# Mutating a nanobody against a DUF4325 protein

The target is a DUF4325 domain-containing protein from Actinomycetes, possibly a single domain of it.

Target sequence: MGDRHVFEDSQDERGSRRYADAYLDGDGRLVLSIHDLGPVVEDFFGCFEYESFTTFSVEQTTRLRADLGEDLIAAIGERFASQRELAEYAAALVGSGEHWSRAGD

Starting nanobody: EVQLVESGGGLVQAGGSLRLSCAASGFTISNYDMGWYRQAPGKQRVVVASIFSGGLTHYPDSVKGRFTISRDNAKNTVYLQMNSLKPEDTAVYYCAKRSIYDSGDGFHWGQGTQVTVSS

Predicted structure:
Amino acid sequence: MGDRHVFEDSQDERGSRRYADAYLDGDGRLVLSIHDLGPVVEDFFGCFEYESFTTFSVEQTTRLRADLGEDLIAAIGERFASQRELAEYAAALVGSGEHWSRAGD
Amino acid sequence: EVQLVESGGGLVQAGGSLRLSCAASGFTISNYDMGWYRQAPGKQRVVVASIFSGGLTHYPDSVKGRFTISRDNAKNTVYLQMNSLKPEDTAVYYCAKRSIYDSGDGFHWGQGTQVTVSS
């Protein structure tokens, strides 16, 4: 749980909420996550909650660490203003991570 | 270039079935959330089925139990099976790709396919 960088923790005027971050999981893999709640999710997906995770392999994460710095999460926070910028940079350098998403009731 | 081509629409009697197809090119469908949307004359475009990249699906109550979204990753194609069709299902049906990092404007839409359900 320790180290993570929060890109967004916001609420809009309709009460929709978004939480977006980057962290290392228990296997040392870089994970980008999004948690959305509320009316925007209902508009787009017909449910109230959306979660997604993009997970880079240990090899991909090691290559990113070599490029960005040994303290990967700190380097990410210093370099990228948005999760989108990070995701685009990482995909260009090491290939796309594995994407998983789900809806909640 | 991202391209989505819907097909399978047509005229069908109430109670009947149709299967819509959405052939995708320029991207791999399993890496994105995909959905079917419909727009009836004079109304807003609304979601009728979602398939998430992990394979889970979601439906609004108005079509739940009647519509099924699925995908064939080898053919890079998304489907909508529509059963027990009602006149109120009459609409143009659109397939859409959603970018997970873009808000709102990250959708790519197909041209749409007309479904008309007669009583």

The site spans helices and strands. The binder's framework and CDR loops surround helical target residues F44 and F45. CDR2 lies along the target strand from H99 to A103, while CDR3 reaches target Q83, R84 and A87.

Numbering is sequential along each chain rather than by an antibody scheme. All structures are computed, and each change in binding reflects how a prediction rates the variant's interface, with nothing measured.

## Design 1: S53G + H58Y

In CDR2, S53 hydrogen-bonds to target H99 and S101, while H58 touches target G46 and C47. The double mutant scores below the starting nanobody, which remains the running best. Its placement is too uncertain to explain why.

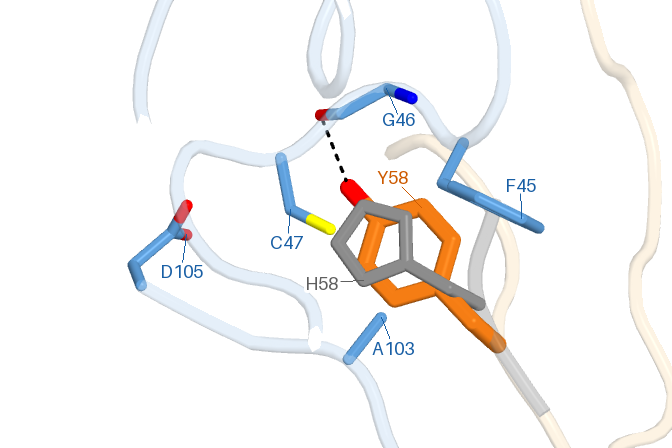
H58Y near target G46 and C47, with the old side chain gray, the new one orange and target residues blue. The close-ups each come from a single predicted structure, whose polar contacts are dashed; the text goes by what most predictions agree on, which may be fewer bonds.

## Design 2: L56S

L56 in CDR2 rests against target R102. With serine, the modelled interaction gets stronger, and L56S is kept. Serine only grazes target R102 and A103, but binder G54 gains a backbone hydrogen bond to target S101. Removing bulk may let the loop settle against the strand.

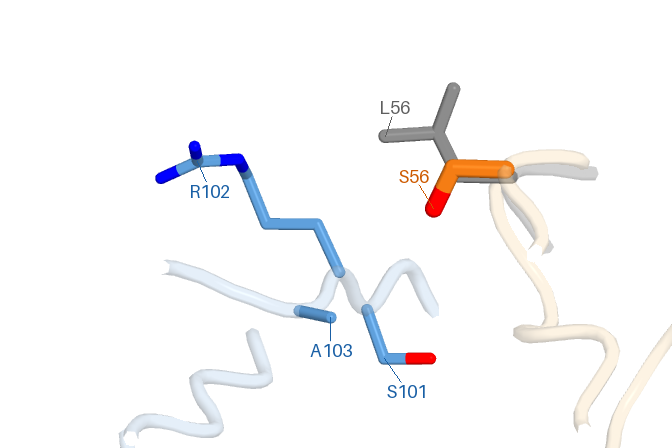
L56S beside target S101, R102 and A103.

## Design 3: Y101W

Y101 in CDR3 contacts target L32, Q83, R84 and A87 and hydrogen-bonds to target T54. Tryptophan is predicted to boost binding and joins the running best. It touches all these residues plus target I34, and its backbone bonds to target R18. The larger ring probably fills this partly nonpolar patch better.

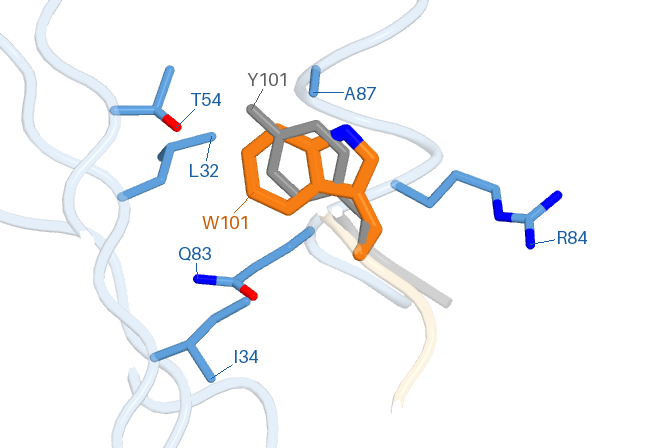
Y101W among target L32, I34, T54, Q83, R84 and A87.

## Design 4: I100F

I100 in CDR3 leans on target H99. Computed binding goes down with phenylalanine. The ring lies instead against target R18, D36, F45 and Y50, and binder V47 loses target F44, suggesting that accommodating it disturbs packing elsewhere.

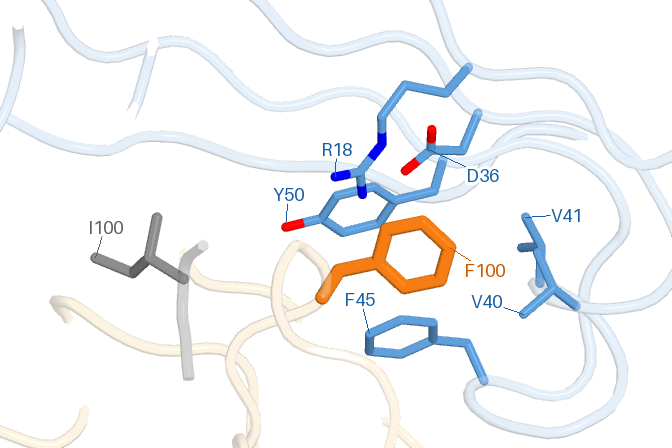
I100F near target R18, D36, F45 and Y50, with the old binder laid onto the new pose.

## Design 5: S53G + D102S

Binder S53 bonds to target H99 and S101, and D102 in CDR3 forms a salt bridge with target R84. Together the mutations score far below the running best. Glycine keeps only a backbone bond, while the new serine meets target D36 and F45. Losing either the hydroxyl or the salt bridge could contribute.

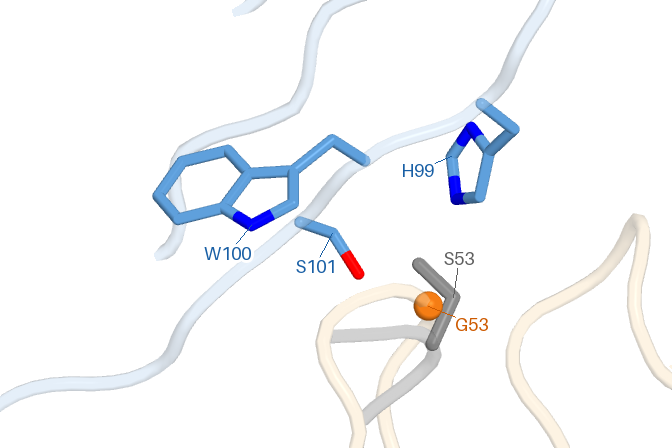
S53G beside target H99, W100 and S101.

## Design 6: S53K

Lysine replaces binder S53, whose hydroxyl bonds to target H99 and S101. The modelled interaction gets much weaker. Lysine lies along that strand and bonds to target S52, but its long chain apparently cannot reproduce the hydroxyl's short-range bonds.

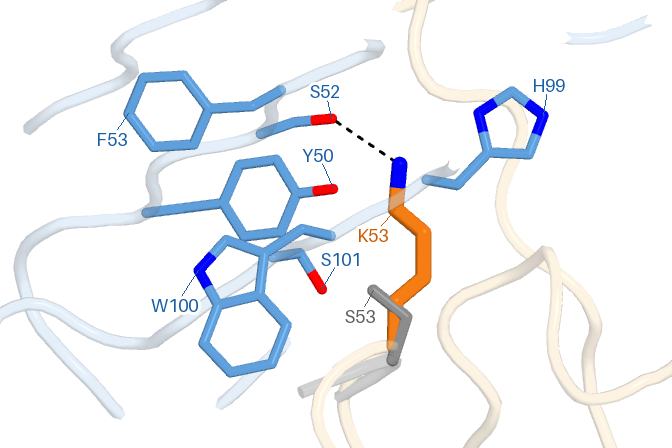
S53K near target S52, H99, W100 and S101.

## Design 7: G54E

G54 in CDR2 pairs its backbone with that of target S101. Glutamate is predicted to destabilize the complex greatly. It retains the bond and touches target W100 and R102, but binder S53 loses its bond to target H99. The loop may need glycine's small size or backbone freedom.

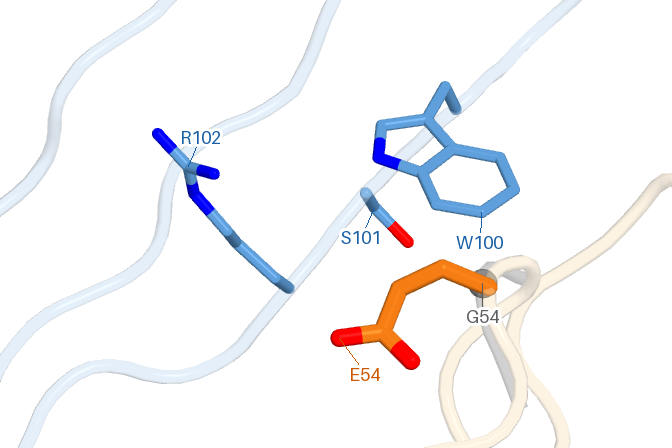
G54E beside target W100, S101 and R102.

## Design 8: R98A + I100L

In CDR3, R98 touches target F45 and forms a salt bridge with target D36, while I100 contacts target H99. The pair is predicted to diminish binding. Alanine loses the bridge, and leucine moves to target D36, F44, F45 and Y50. Binder W101 also sheds contacts, suggesting a less favorable loop arrangement.

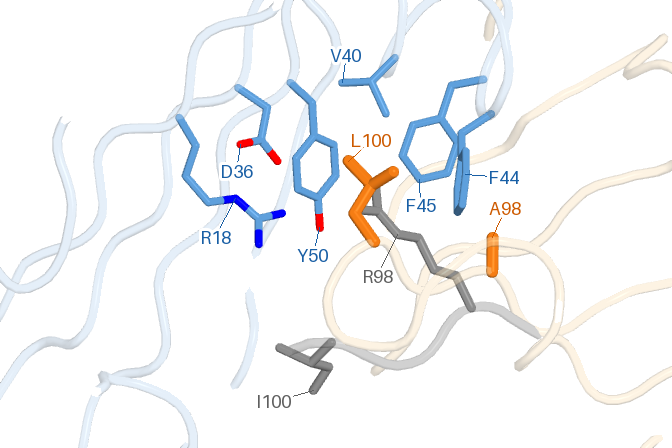
R98A + I100L near target D36, F44, F45 and Y50, with the old binder laid onto the new pose.

## Design 9: S53H

Histidine takes the place of binder S53, next to target H99 and S101. Computed binding goes down sharply. The new residue bonds to the backbone of target H99 and W100, but the bonds to target side chains disappear. A ring probably fits this polar site less well than a hydroxyl.

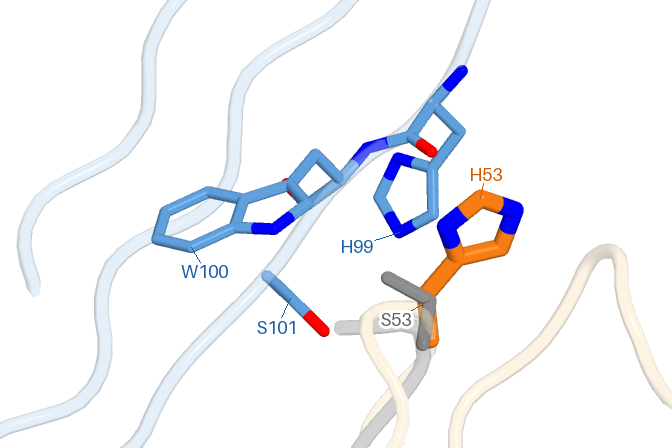
S53H beside target H99, W100 and S101.

## Design 10: R98A

Binder R98, which contacts target D36 and F45 and sits near the like-charged target R18, now changes alone. The design scores below the running best. Alanine still touches target F45, but the salt bridge goes, and binder W101 loses target R18 and L32. So short a side chain may support CDR3 poorly.

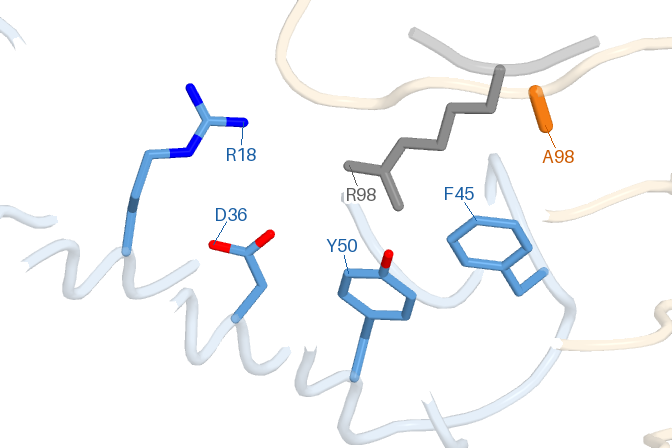
R98A near target R18, D36, F45 and Y50.

## Design 11: D33I + F52L

D33 in CDR1 hydrogen-bonds to target Y50 and S101, and F52 in CDR2 nestles among target F45, Y50, R102 and A103. Mutating both makes the modelled interaction far weaker. No reliable arrangement emerges, so contacts cannot explain the drop, although isoleucine lacks aspartate's bonding groups.

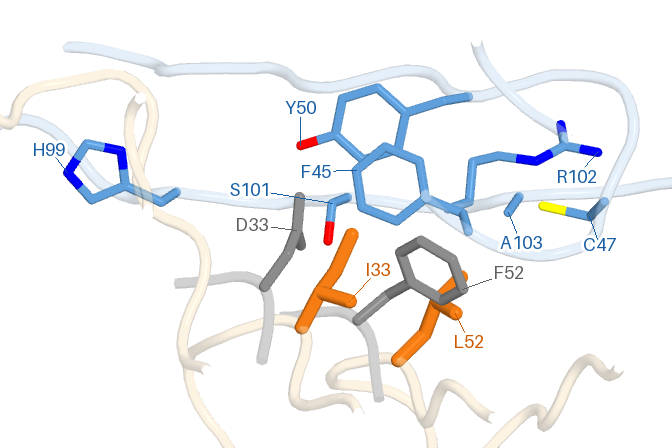
D33I + F52L near target F45, Y50, S101 and A103.

## Design 12: F52Y

Tyrosine adds a hydroxyl to binder F52, amid target F45, Y50, R102 and A103. This is predicted to diminish binding greatly. The ring loses only target F45, a small change for so large an effect. The hydroxyl may lack room or a bonding partner.

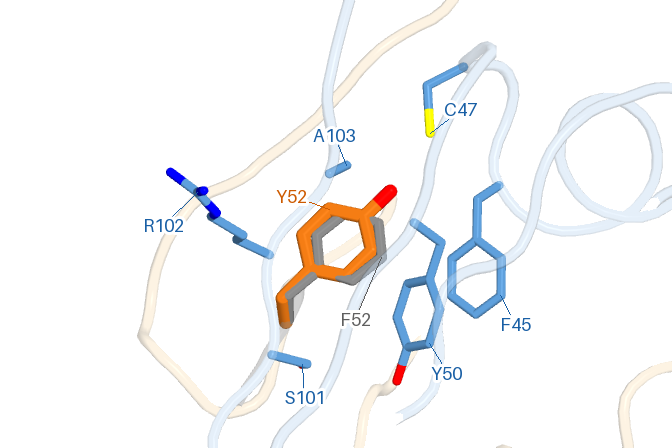
F52Y among target F45, Y50, R102 and A103.

## Design 13: S53T + S103F

Binder S53 bonds to target H99 and S101, whereas S103 in CDR3 merely brushes target R18. Computed binding goes up markedly, and both mutations are carried forward.

Threonine preserves the hydroxyl's bonds and adds contact with target H99, including a bond to its backbone. Phenylalanine spreads over target D36, V40, V41, F44 and F45. Covering this largely hydrophobic patch plausibly helps, though the two contributions cannot be separated.

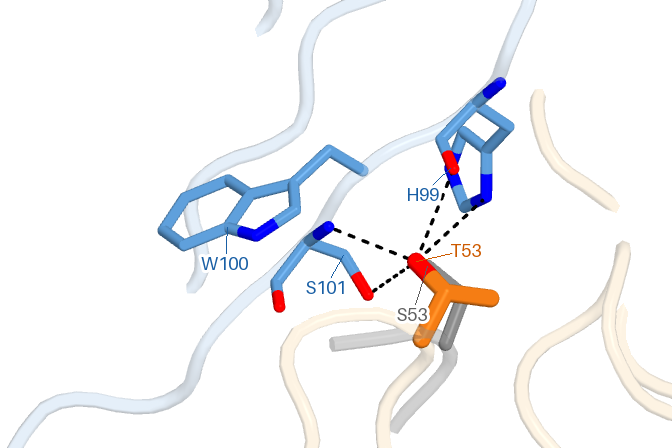
S53T beside target H99, W100 and S101.

## Design 14: S50R + F103Y

S50 in CDR2 bonds to the backbone of target F45, and binder F103 covers the patch around target V40. The pair is predicted to destabilize the complex severely. Arginine bonds to the backbone of target F44 and tyrosine to target D36, while framework residues Y37 and V47 lose contacts with target F44. Either mutation could be displacing the framework.

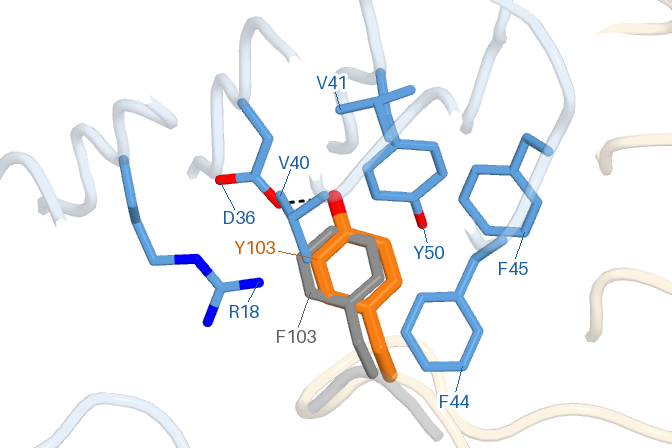
F103Y near target D36, V40, V41, F44 and F45.

## Design 15: F52L

Binder F52, set against target F45, Y50, R102 and A103, becomes leucine. The modelled interaction gets weaker. Leucine keeps those neighbors, but binder T53 loses its bonds to target H99. A flat, nonpolar ring may position CDR2 more precisely.

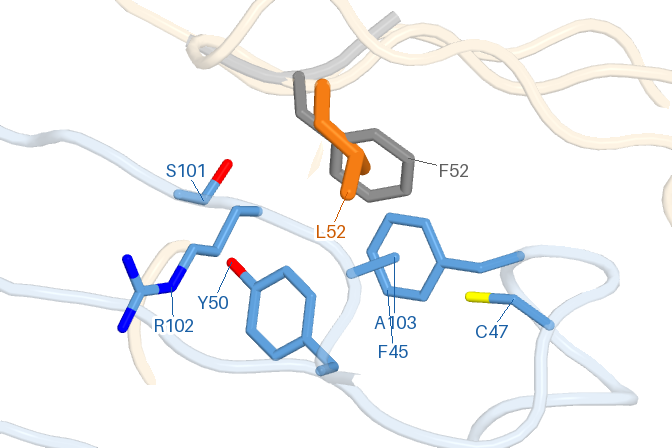
F52L among target F45, Y50, R102 and A103.

## Design 16: N31W + T53W

N31 in CDR1 scarcely reaches target H99, while binder T53 bonds to target H99 and S101. With two tryptophans, the design scores far below the running best. Binder W31 finds no consistent partner, and W53 touches target H99 without hydrogen bonding. Bulk again seems a poor substitute for the hydroxyl, though neither mutation is isolated.

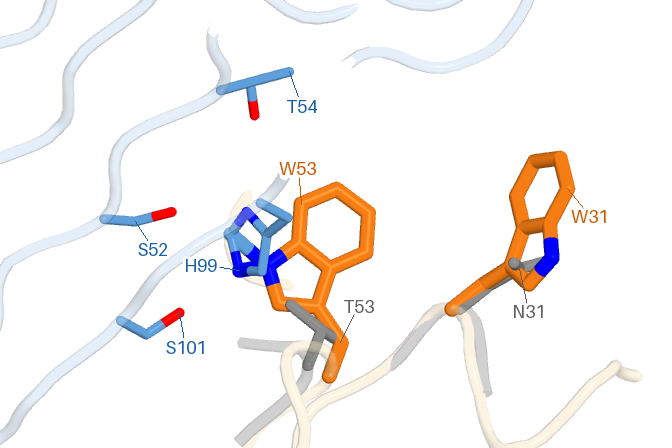
N31W + T53W near target H99 and S101, with the old binder laid onto the new pose.

## Design 17: H58R + R98I

Binder H58 contacts target G46 and C47. Binder R98 still touches target F45, but now bonds to the backbone of target F44 rather than to D36. The pair is predicted to stabilize the complex and enters the running best.

The new arginine contacts target C47 and A103 and forms a salt bridge with target D105. Isoleucine keeps target F45, and binder F103 gains target Y50. The charge pair, nonpolar packing or both may outweigh the loss of binder D102's bridge to target R84.

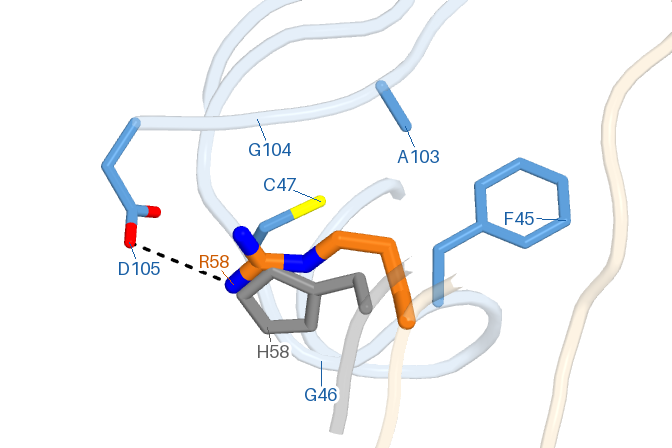
H58R near target G46, C47, A103 and D105.

## Design 18: T53I + I100P

Binder T53 bonds to target H99 and S101, and binder I100 now lies against target I34 and Y50. With both mutated, computed binding goes down. Isoleucine touches target H99 and W100 without bonding, binder G54 loses its backbone bond, and proline gives up target Y50. Either mutation may be responsible.

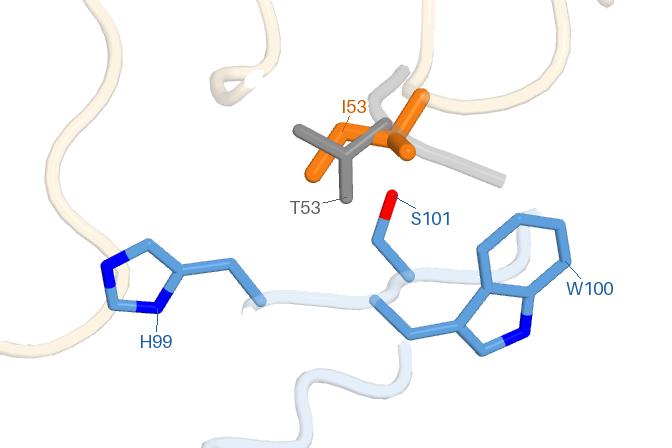
T53I beside target H99, W100 and S101.

## What this target wants from a binder

The overall best is design 17, carrying S53T + L56S + H58R + R98I + Y101W + S103F. It scores far above the start, with a confidently predicted interface.

Final sequence: EVQLVESGGGLVQAGGSLRLSCAASGFTISNYDMGWYRQAPGKQRVVVASIFTGGSTRYPDSVKGRFTISRDNAKNTVYLQMNSLKPEDTAVYYCAKISIWDFGDGFHWGQGTQVTVSS

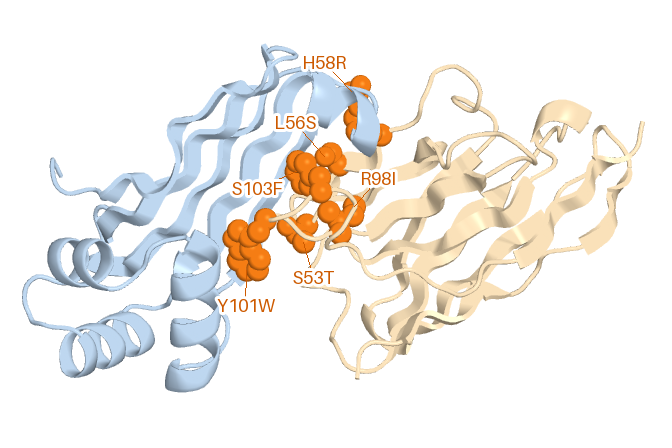
The final complex, with the target pale blue, the binder pale orange and mutated side chains as orange spheres.

Along the target strand from H99 to A103, the predictions favor a close-fitting CDR2: phenylalanine at 52, a small hydroxyl-bearing residue at 53, glycine at 54 and serine over leucine at 56. Binder D33 adds hydrogen bonds to target Y50 and S101.

In CDR3, they favor tryptophan at 101 against target R84 and A87, and phenylalanine at 103, tested alongside S53T, over target V40, F44 and F45. Binder R58 near target D105 and binder I98 on target F45 are favored as a pair.

The predictions argue against removing the hydroxyl or adding large side chains at binder position 53, and against glutamate at 54, tyrosine or leucine at 52, alanine at 98 and phenylalanine at 100. They also disfavor designs that gain new contacts while pulling the framework off target F44.